The target is an ABM domain-containing protein from Gammaproteobacteria, with this sequence: MEQVIELVSYTLVEGATEQDIVTATEQSHRFIATLPGFLYRSLSHDSATNRWTDIVYWQTMDDAKNAGEQFMACPDCQPLMGLIEQPSLVMQHQLIKMSSCSTQ

The starting design is a 90-residue minibinder: HEEEEGDFSEEERREIEEKAQRMNEEFKRQFEELVRRYPDPEELEREFEELFERARERARREGIPERTFRRYTNPYYMAVLRIVSYARNQ

Folding the sequences together gives this model.
Amino acid sequence: MEQVIELVSYTLVEGATEQDIVTATEQSHRFIATLPGFLYRSLSHDSATNRWTDIVYWQTMDDAKNAGEQFMACPDCQPLMGLIEQPSLVMQHQLIKMSSCSTQ
Amino acid sequence: HEEEEGDFSEEERREIEEKAQRMNEEFKRQFEELVRRYPDPEELEREFEELFERARERARREGIPERTFRRYTNPYYMAVLRIVSYARNQ
Repeated sequence: MEQVIELVSYTLVEGATEQDIVTATEQSHRFIATLPGFLYRSLSHDSATNRWTDIVYWQTMDDAKNAGEQFMACPDCQPLMGLIEQPSLVMQHQLIKMSSCSTQ
Repeated sequence: HEEEEGDFSEEERREIEEKAQRMNEEFKRQFEELVRRYPDPEELEREFEELFERARERARREGIPERTFRRYTNPYYMAVLRIVSYARNQ
């Protein structure tokens, strides 16, 4: 099965800072890093658009789907959920066709 | 919108949180019914948008701050986006 990225991009609610989103993402990571199939995660920022992009690498699409079902009741994820301006949300899942990082 | 939760006493915050938890339990039941009823992602997304807006209006009427509403309901909003994304990126 091919590995997959889960890409989530958004802007923050008014008044939220870089420290807020980084801290909230680190808090959610305590849960997310424990999930089957988790491989790697990064949070990045585009200062030109003020958009944040959270990319998670999963071993399989099924692993990403199972993880997604658990996010709905994840207490560690609530601070992050409160910072996202939901109309700005973009979400994609893409199959990895080449990676220089050996995660198998 | 910074002043919503920050402007409330401890007692008011507790009351708001209790309202939000009841809202979230009902919203969860309604969301689960939509997912069962609408296996087609495009139909699910349309029906969810209607459910979401009705819930938002009710939350406003009941005095639930937008920040609190967002914290409880954004997970379901993202769940719908995931379902749509899985269907499109196979």

The binding site spans target strands, which supply E6, V8, M91 and H93, and target helices, which supply M61, F71, M72, M81 and Q86. Much of this surface is hydrophobic, and the binder lays its third helix across it. Every structure and binding outcome here comes from computation rather than experiment. Each variant builds on the current lead, the best design up to that point.

## E62R+N74L

What happens when the starting design takes on E62R+N74L? The pair is predicted to strengthen binding, and this variant becomes the current lead. In the binder's third helix, N74 touches target M81 and hydrogen-bonds to the backbone of M81 and I84. Leucine gives up those bonds but nestles among target M81, I84, Q86 and L89, while binder Y77 gains a hydrogen bond to target Q86. Binder position 62 makes no lasting contact, so broader packing is the likelier cause, though neither mutation is tested alone.

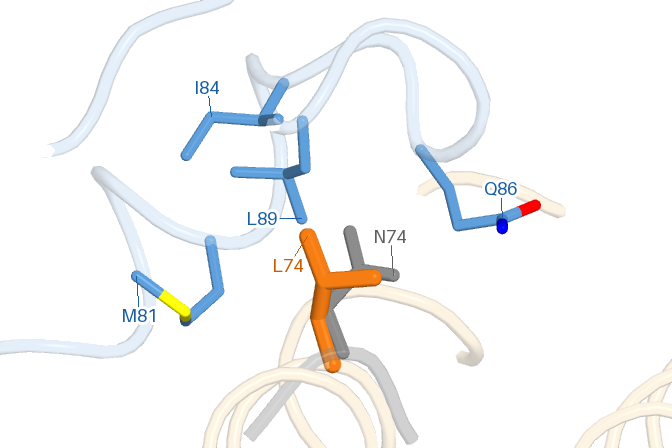
N74L beside target M81, I84, Q86 and L89, with the old side chain in gray, the new one in orange and target residues in blue. In every panel, a dashed line is a polar contact in that particular model; some don't hold up in repeat predictions, and the text doesn't count them.

## Y86L

Does Y86L, near the end of the third helix, make a difference? Predicted binding stays about level, so the current lead stands. Leucine loses tyrosine's hydrogen bond to the backbone of target A64 but still meets M61, K65 and H93, suggesting that neither the ring nor its hydroxyl is essential.

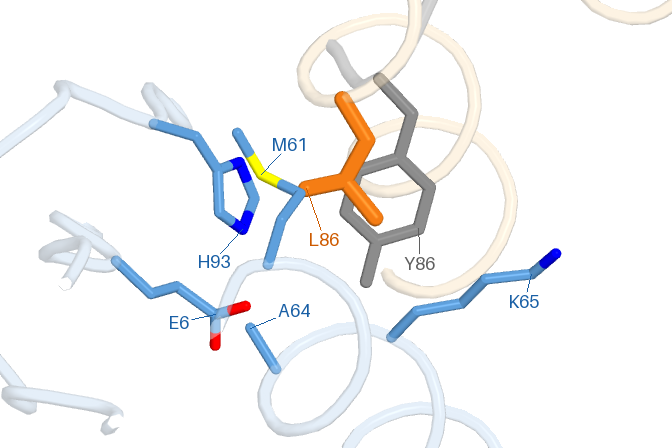
Y86L with target M61, A64, K65 and H93.

## M78W

How does the middle of the third helix respond to M78W? The mutation is predicted to weaken binding sharply and is dropped. Methionine lies against target V8, F71, M81 and M91, and tryptophan also reaches M72, I84 and L89. However, binder F31, R71 and L74 lose touch with target M72, Q78 and I84, respectively. The rigid ring probably unsettles its neighbors where a flexible methionine fits.

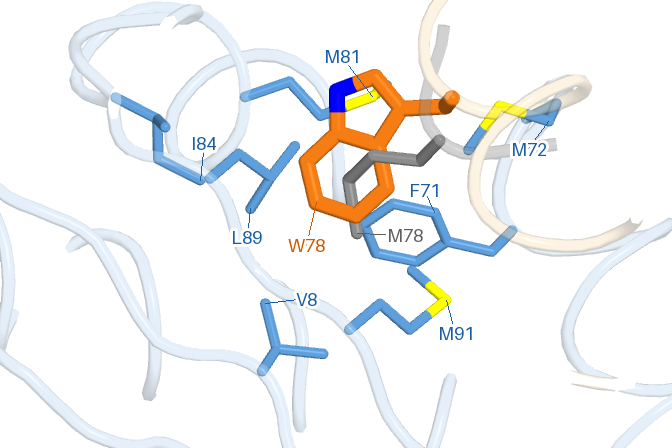
M78W among target V8, F71, M72, M81, I84, L89 and M91.

## F52D+R70Y+L74F+R88E

What does F52D+R70Y+L74F+R88E do? It is predicted to weaken binding greatly, and the current lead stays. In the binder's second helix, D52 loses phenylalanine's contact with target Q86. Binder Y70 leans on that glutamine, abandoning arginine's contacts with target V13 and G82, including a backbone hydrogen bond. Binder F74 keeps leucine's partners, and position 88 has little contact to lose. The changes at 52 and 70 look costly, but their effects cannot be separated from the rest.

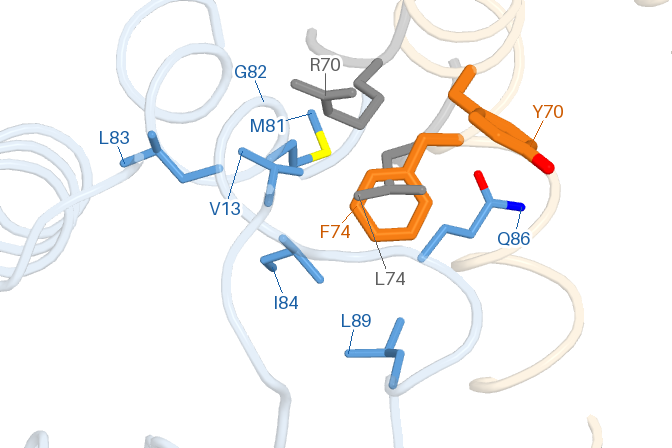
L74F and R70Y with target V13, M81, G82, I84, Q86 and L89.

## F31Y

Does adding a hydroxyl to the first helix through F31Y matter? It is predicted to strengthen binding and joins the current lead. Both rings rest on target M72, and binder S85 regains a contact with target M91. No new hydrogen bond to the target appears, so the contacts explain little of the gain.

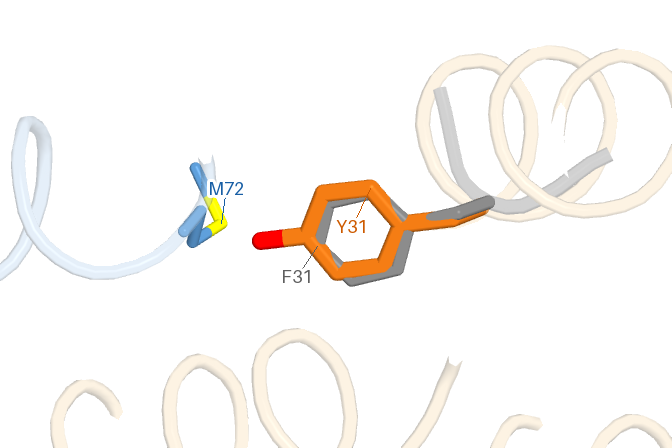
F31Y next to target M72.

## E2K+R71D

What comes of the charge reversals in E2K+R71D? Binding is predicted to weaken substantially, and neither is kept. Binder E2, in a loop, only grazes target E14 before the change. In the third helix, R71 lies along target Q78, a contact that the short aspartate fails to keep. Binder Y31 also leaves target M72, and binder R56 loses a hydrogen bond to target Q86. Position 71 is the more plausible source of the disruption.

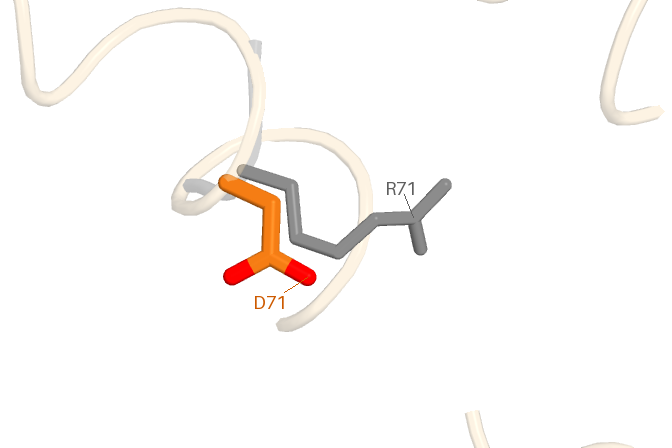
R71D, with the old binder laid onto the new pose and no target residue close enough to draw.

## H1G+Y86L

How does H1G+Y86L compare with the current lead? It is predicted to leave binding essentially unchanged and is set aside. Glycine removes the binder tip's contact with target G15, and binder S85 slips off target M91. Binder L86 again preserves the packing against target M61, K65 and H93.

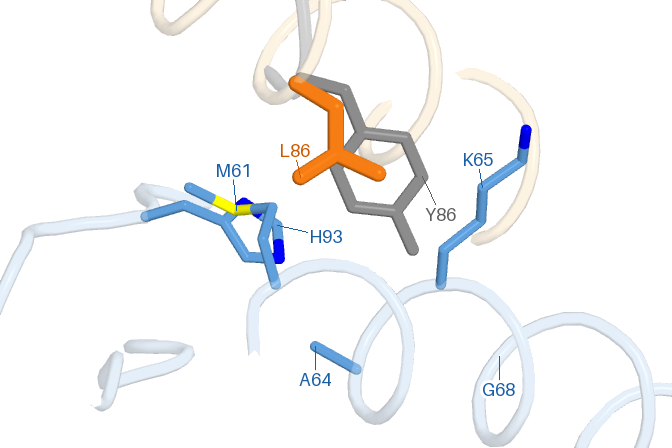
Y86L near target M61, A64, K65, G68 and H93.

## L74V+P75V

What if L74V+P75V puts adjacent valines in the third helix? The model predicts that binding weakens, so the current lead holds. Binder V75 keeps proline's contacts with target M72 and M81, but V74, shorter than leucine, no longer reaches target I84 or L89. Hydrogen bonds from binder R56 and R70 disappear too. Lost reach at 74 is a reasonable explanation.

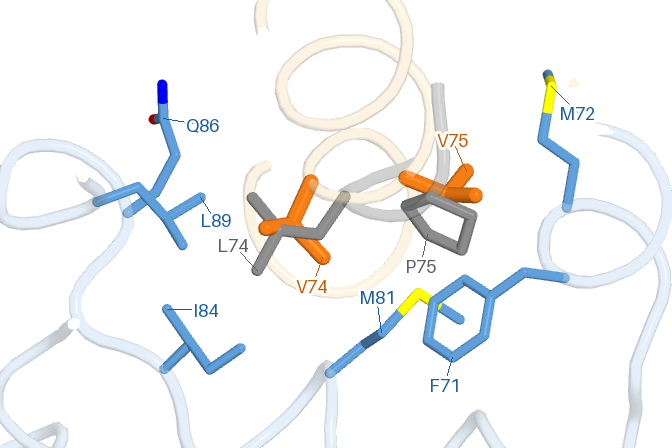
L74V and P75V with target F71, M72, M81, I84, Q86 and L89.

## P75V

And what does P75V do alone? Predicted binding is about the same, and proline stays in the current lead. Valine adds target F71 to the existing M72 and M81 contacts without a clear benefit. This points to L74V, alone or in combination, as the previous variant's problem.

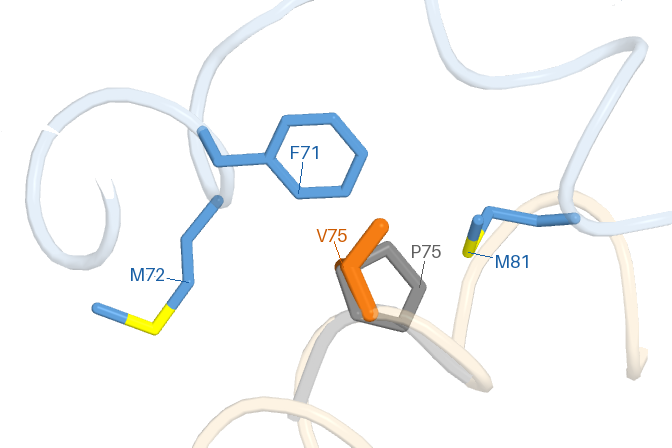
P75V against target F71, M72 and M81.

## F52L+R56S+Y72L+A79F

Where does F52L+R56S+Y72L+A79F take the design? The set is predicted to weaken binding and is discarded. The second helix largely lets go of target Q86: binder L52 only brushes it, and S56 loses arginine's hydrogen bond. In the third helix, position 72 stays marginal, while F79 extends from target M72 to G68 and E69. The losses around target Q86 may be responsible, although added bulk at 79 could contribute.

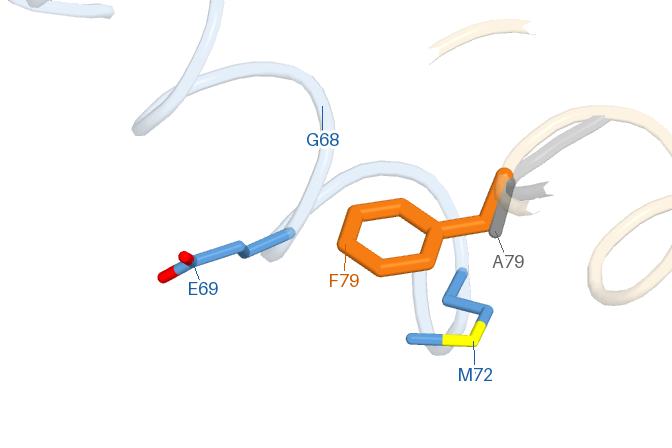
A79F beside target G68, E69 and M72.

## S85N

How does one polar side chain substitute for another in S85N? Binding is predicted to weaken, so serine remains. Binder S85, late in the third helix, touches target M91 and hydrogen-bonds to both the backbone and side chain of H93. Asparagine keeps the side-chain bond but moves the backbone bond to M91, and binder L74 and L81 lose target L89. The smaller serine probably lets the helix sit more snugly.

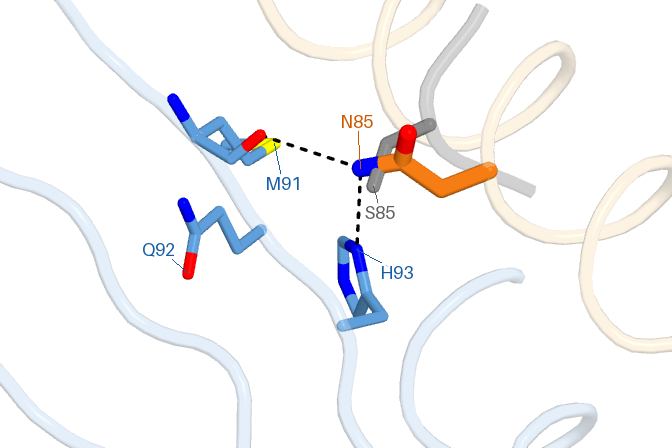
S85N along target M91, Q92 and H93.

## F52L+Y86L

What follows when F52L+Y86L replaces two aromatic rings? The variant is predicted to weaken binding severely and goes no further. Binder L86 keeps its usual partners, but L52 scarcely reaches target Q86, and binder R67 and R70 stop packing against target G82. Because Y86L is tolerated in earlier variants, suspicion falls on F52L, though the two may interact.

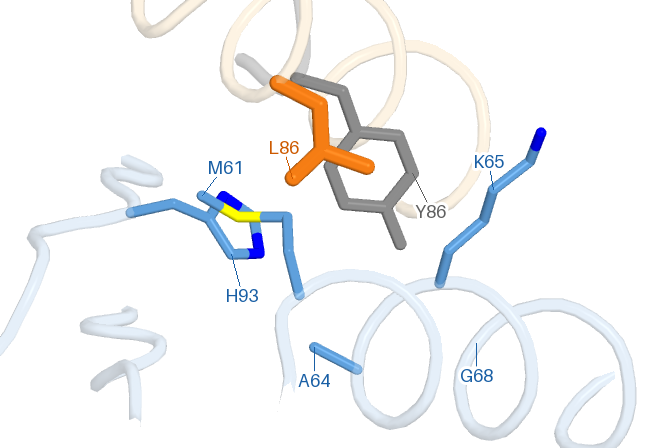
Y86L in the F52L+Y86L variant, with target M61, A64, K65, G68 and H93.

## R88E

Does reversing a charge with R88E change anything? Modelled binding holds steady, as does the current lead. Neither side chain at this third-helix position makes lasting contact with the target, which presumably explains the tolerance.

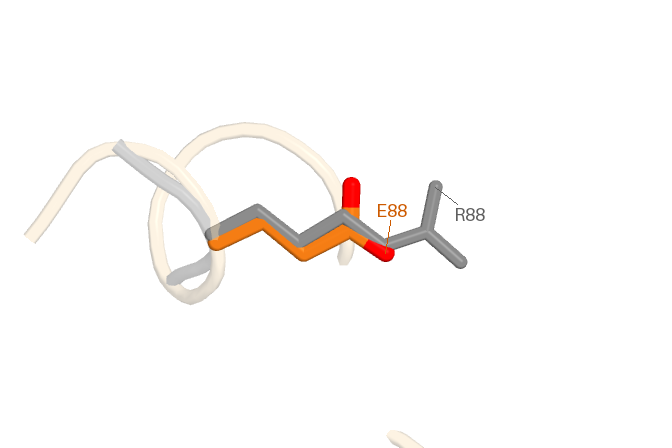
R88E, with no target residue near enough to draw.

## F8Y+E45L+P75V+R88E

How does F8Y+E45L+P75V+R88E fare? It is predicted to strengthen binding, and all four mutations enter the current lead. Binder V75 again adds target F71 to its partners. Binder positions 8 (in a loop), 45 (in the second helix) and 88 have no sustained target contact before or after. Since P75V and R88E are each neutral alone, the contacts do not explain the gain. An indirect effect on the binder's fold is possible.

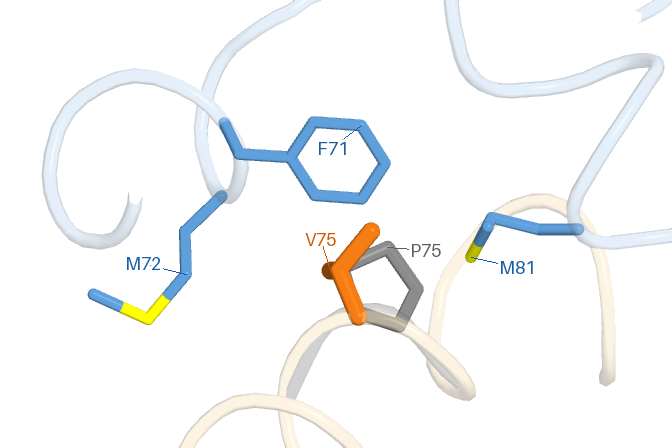
P75V in the combined variant, with target F71, M72 and M81.

## Y31R+F52R+R71K+V75E

What is the effect of Y31R+F52R+R71K+V75E? Binding is predicted to weaken drastically, and the variant is rejected. The binder cannot be placed reliably, so its new contacts are unknown. In the current lead, binder Y31 and V75 cover target M72, while F52 meets target Q86 and R71 hydrogen-bonds to target Q78. Putting charges at 31, 52 and 75 is probably costly, since charged groups resist leaving water to pack into an interface.

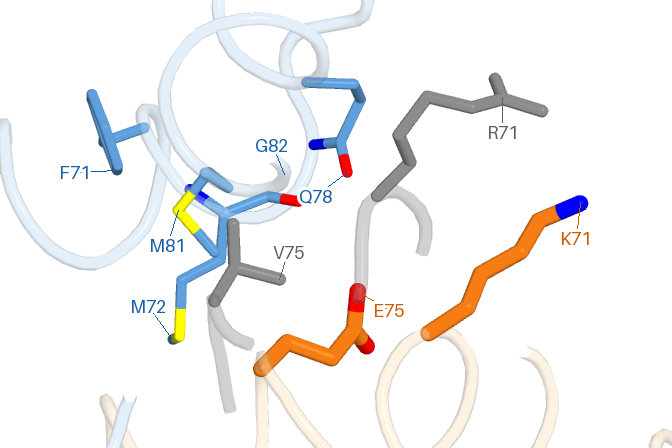
V75E and R71K with target F71, M72, Q78, M81 and G82.

## Y72F+R82E

How does the third helix handle Y72F+R82E? This pair is predicted to weaken binding and is left behind. Binder R82 forms a salt bridge with target E6, whereas E82 brings a negative charge close to another. Binder F72 settles more firmly against target Q78, though binder R71 loses its hydrogen bond there. Repulsion at 82 is the likeliest cause, and new hydrogen bonds from binder Y86 apparently do not compensate.

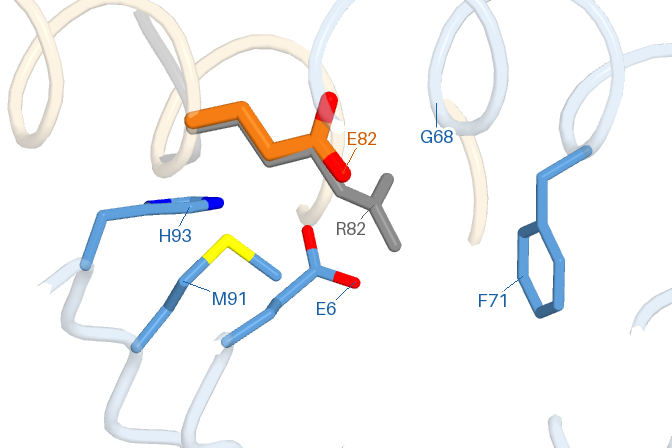
R82E with target E6, G68, F71, M91 and H93.

## E2D

Does shortening a loop side chain with E2D register? The prediction shows no appreciable change in binding, so the current lead is retained. Binder E2 only skims target V13, and D2 makes no consistent contact. Binder R71 loses its hydrogen bond to target Q78 at no evident cost.

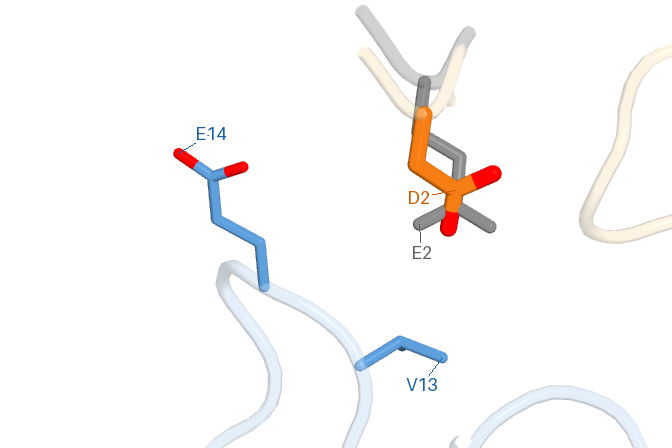
E2D with target V13 and E14.

## What this target wants

The best design overall carries F8Y+F31Y+E45L+E62R+N74L+P75V+R88E. Its interface is modelled with confidence, and it is predicted to bind far more strongly than the starting design. Its sequence is: HEEEEGDYSEEERREIEEKAQRMNEEFKRQYEELVRRYPDPEELLREFEELFERARERARRRGIPERTFRRYTLVYYMAVLRIVSYAENQ

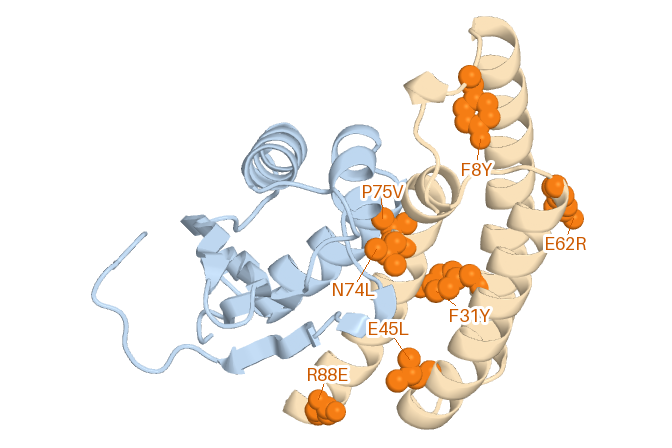
The final complex, with the target in pale blue, the binder in pale orange and side chains that differ from the start as orange spheres.

The predictions favor a third helix with medium-sized hydrophobic side chains facing target F71, M81, L89 and M91. On the binder, that means leucine at 74, valine or proline at 75 and methionine at 78, alongside the unchanged L81. Binder position 86 accepts either tyrosine or leucine.

Around this core, they favor a small serine at 85 to bond with target H93, a positive R82 opposite target E6, and long arginines at 70 and 71 to reach target G82 and Q78. The other helices contribute Y31 against target M72, and an aromatic F52 with a hydrogen-bonding R56 against target Q86. The preferences for binder Y31, M78 and S85 rest on single mutations, while the others are inferred from combinations.

The predictions argue against tryptophan at binder position 78, asparagine at 85, smaller side chains at 52 or 74, acidic residues at 71 or 82, and charges at the packing positions 31, 52 and 75.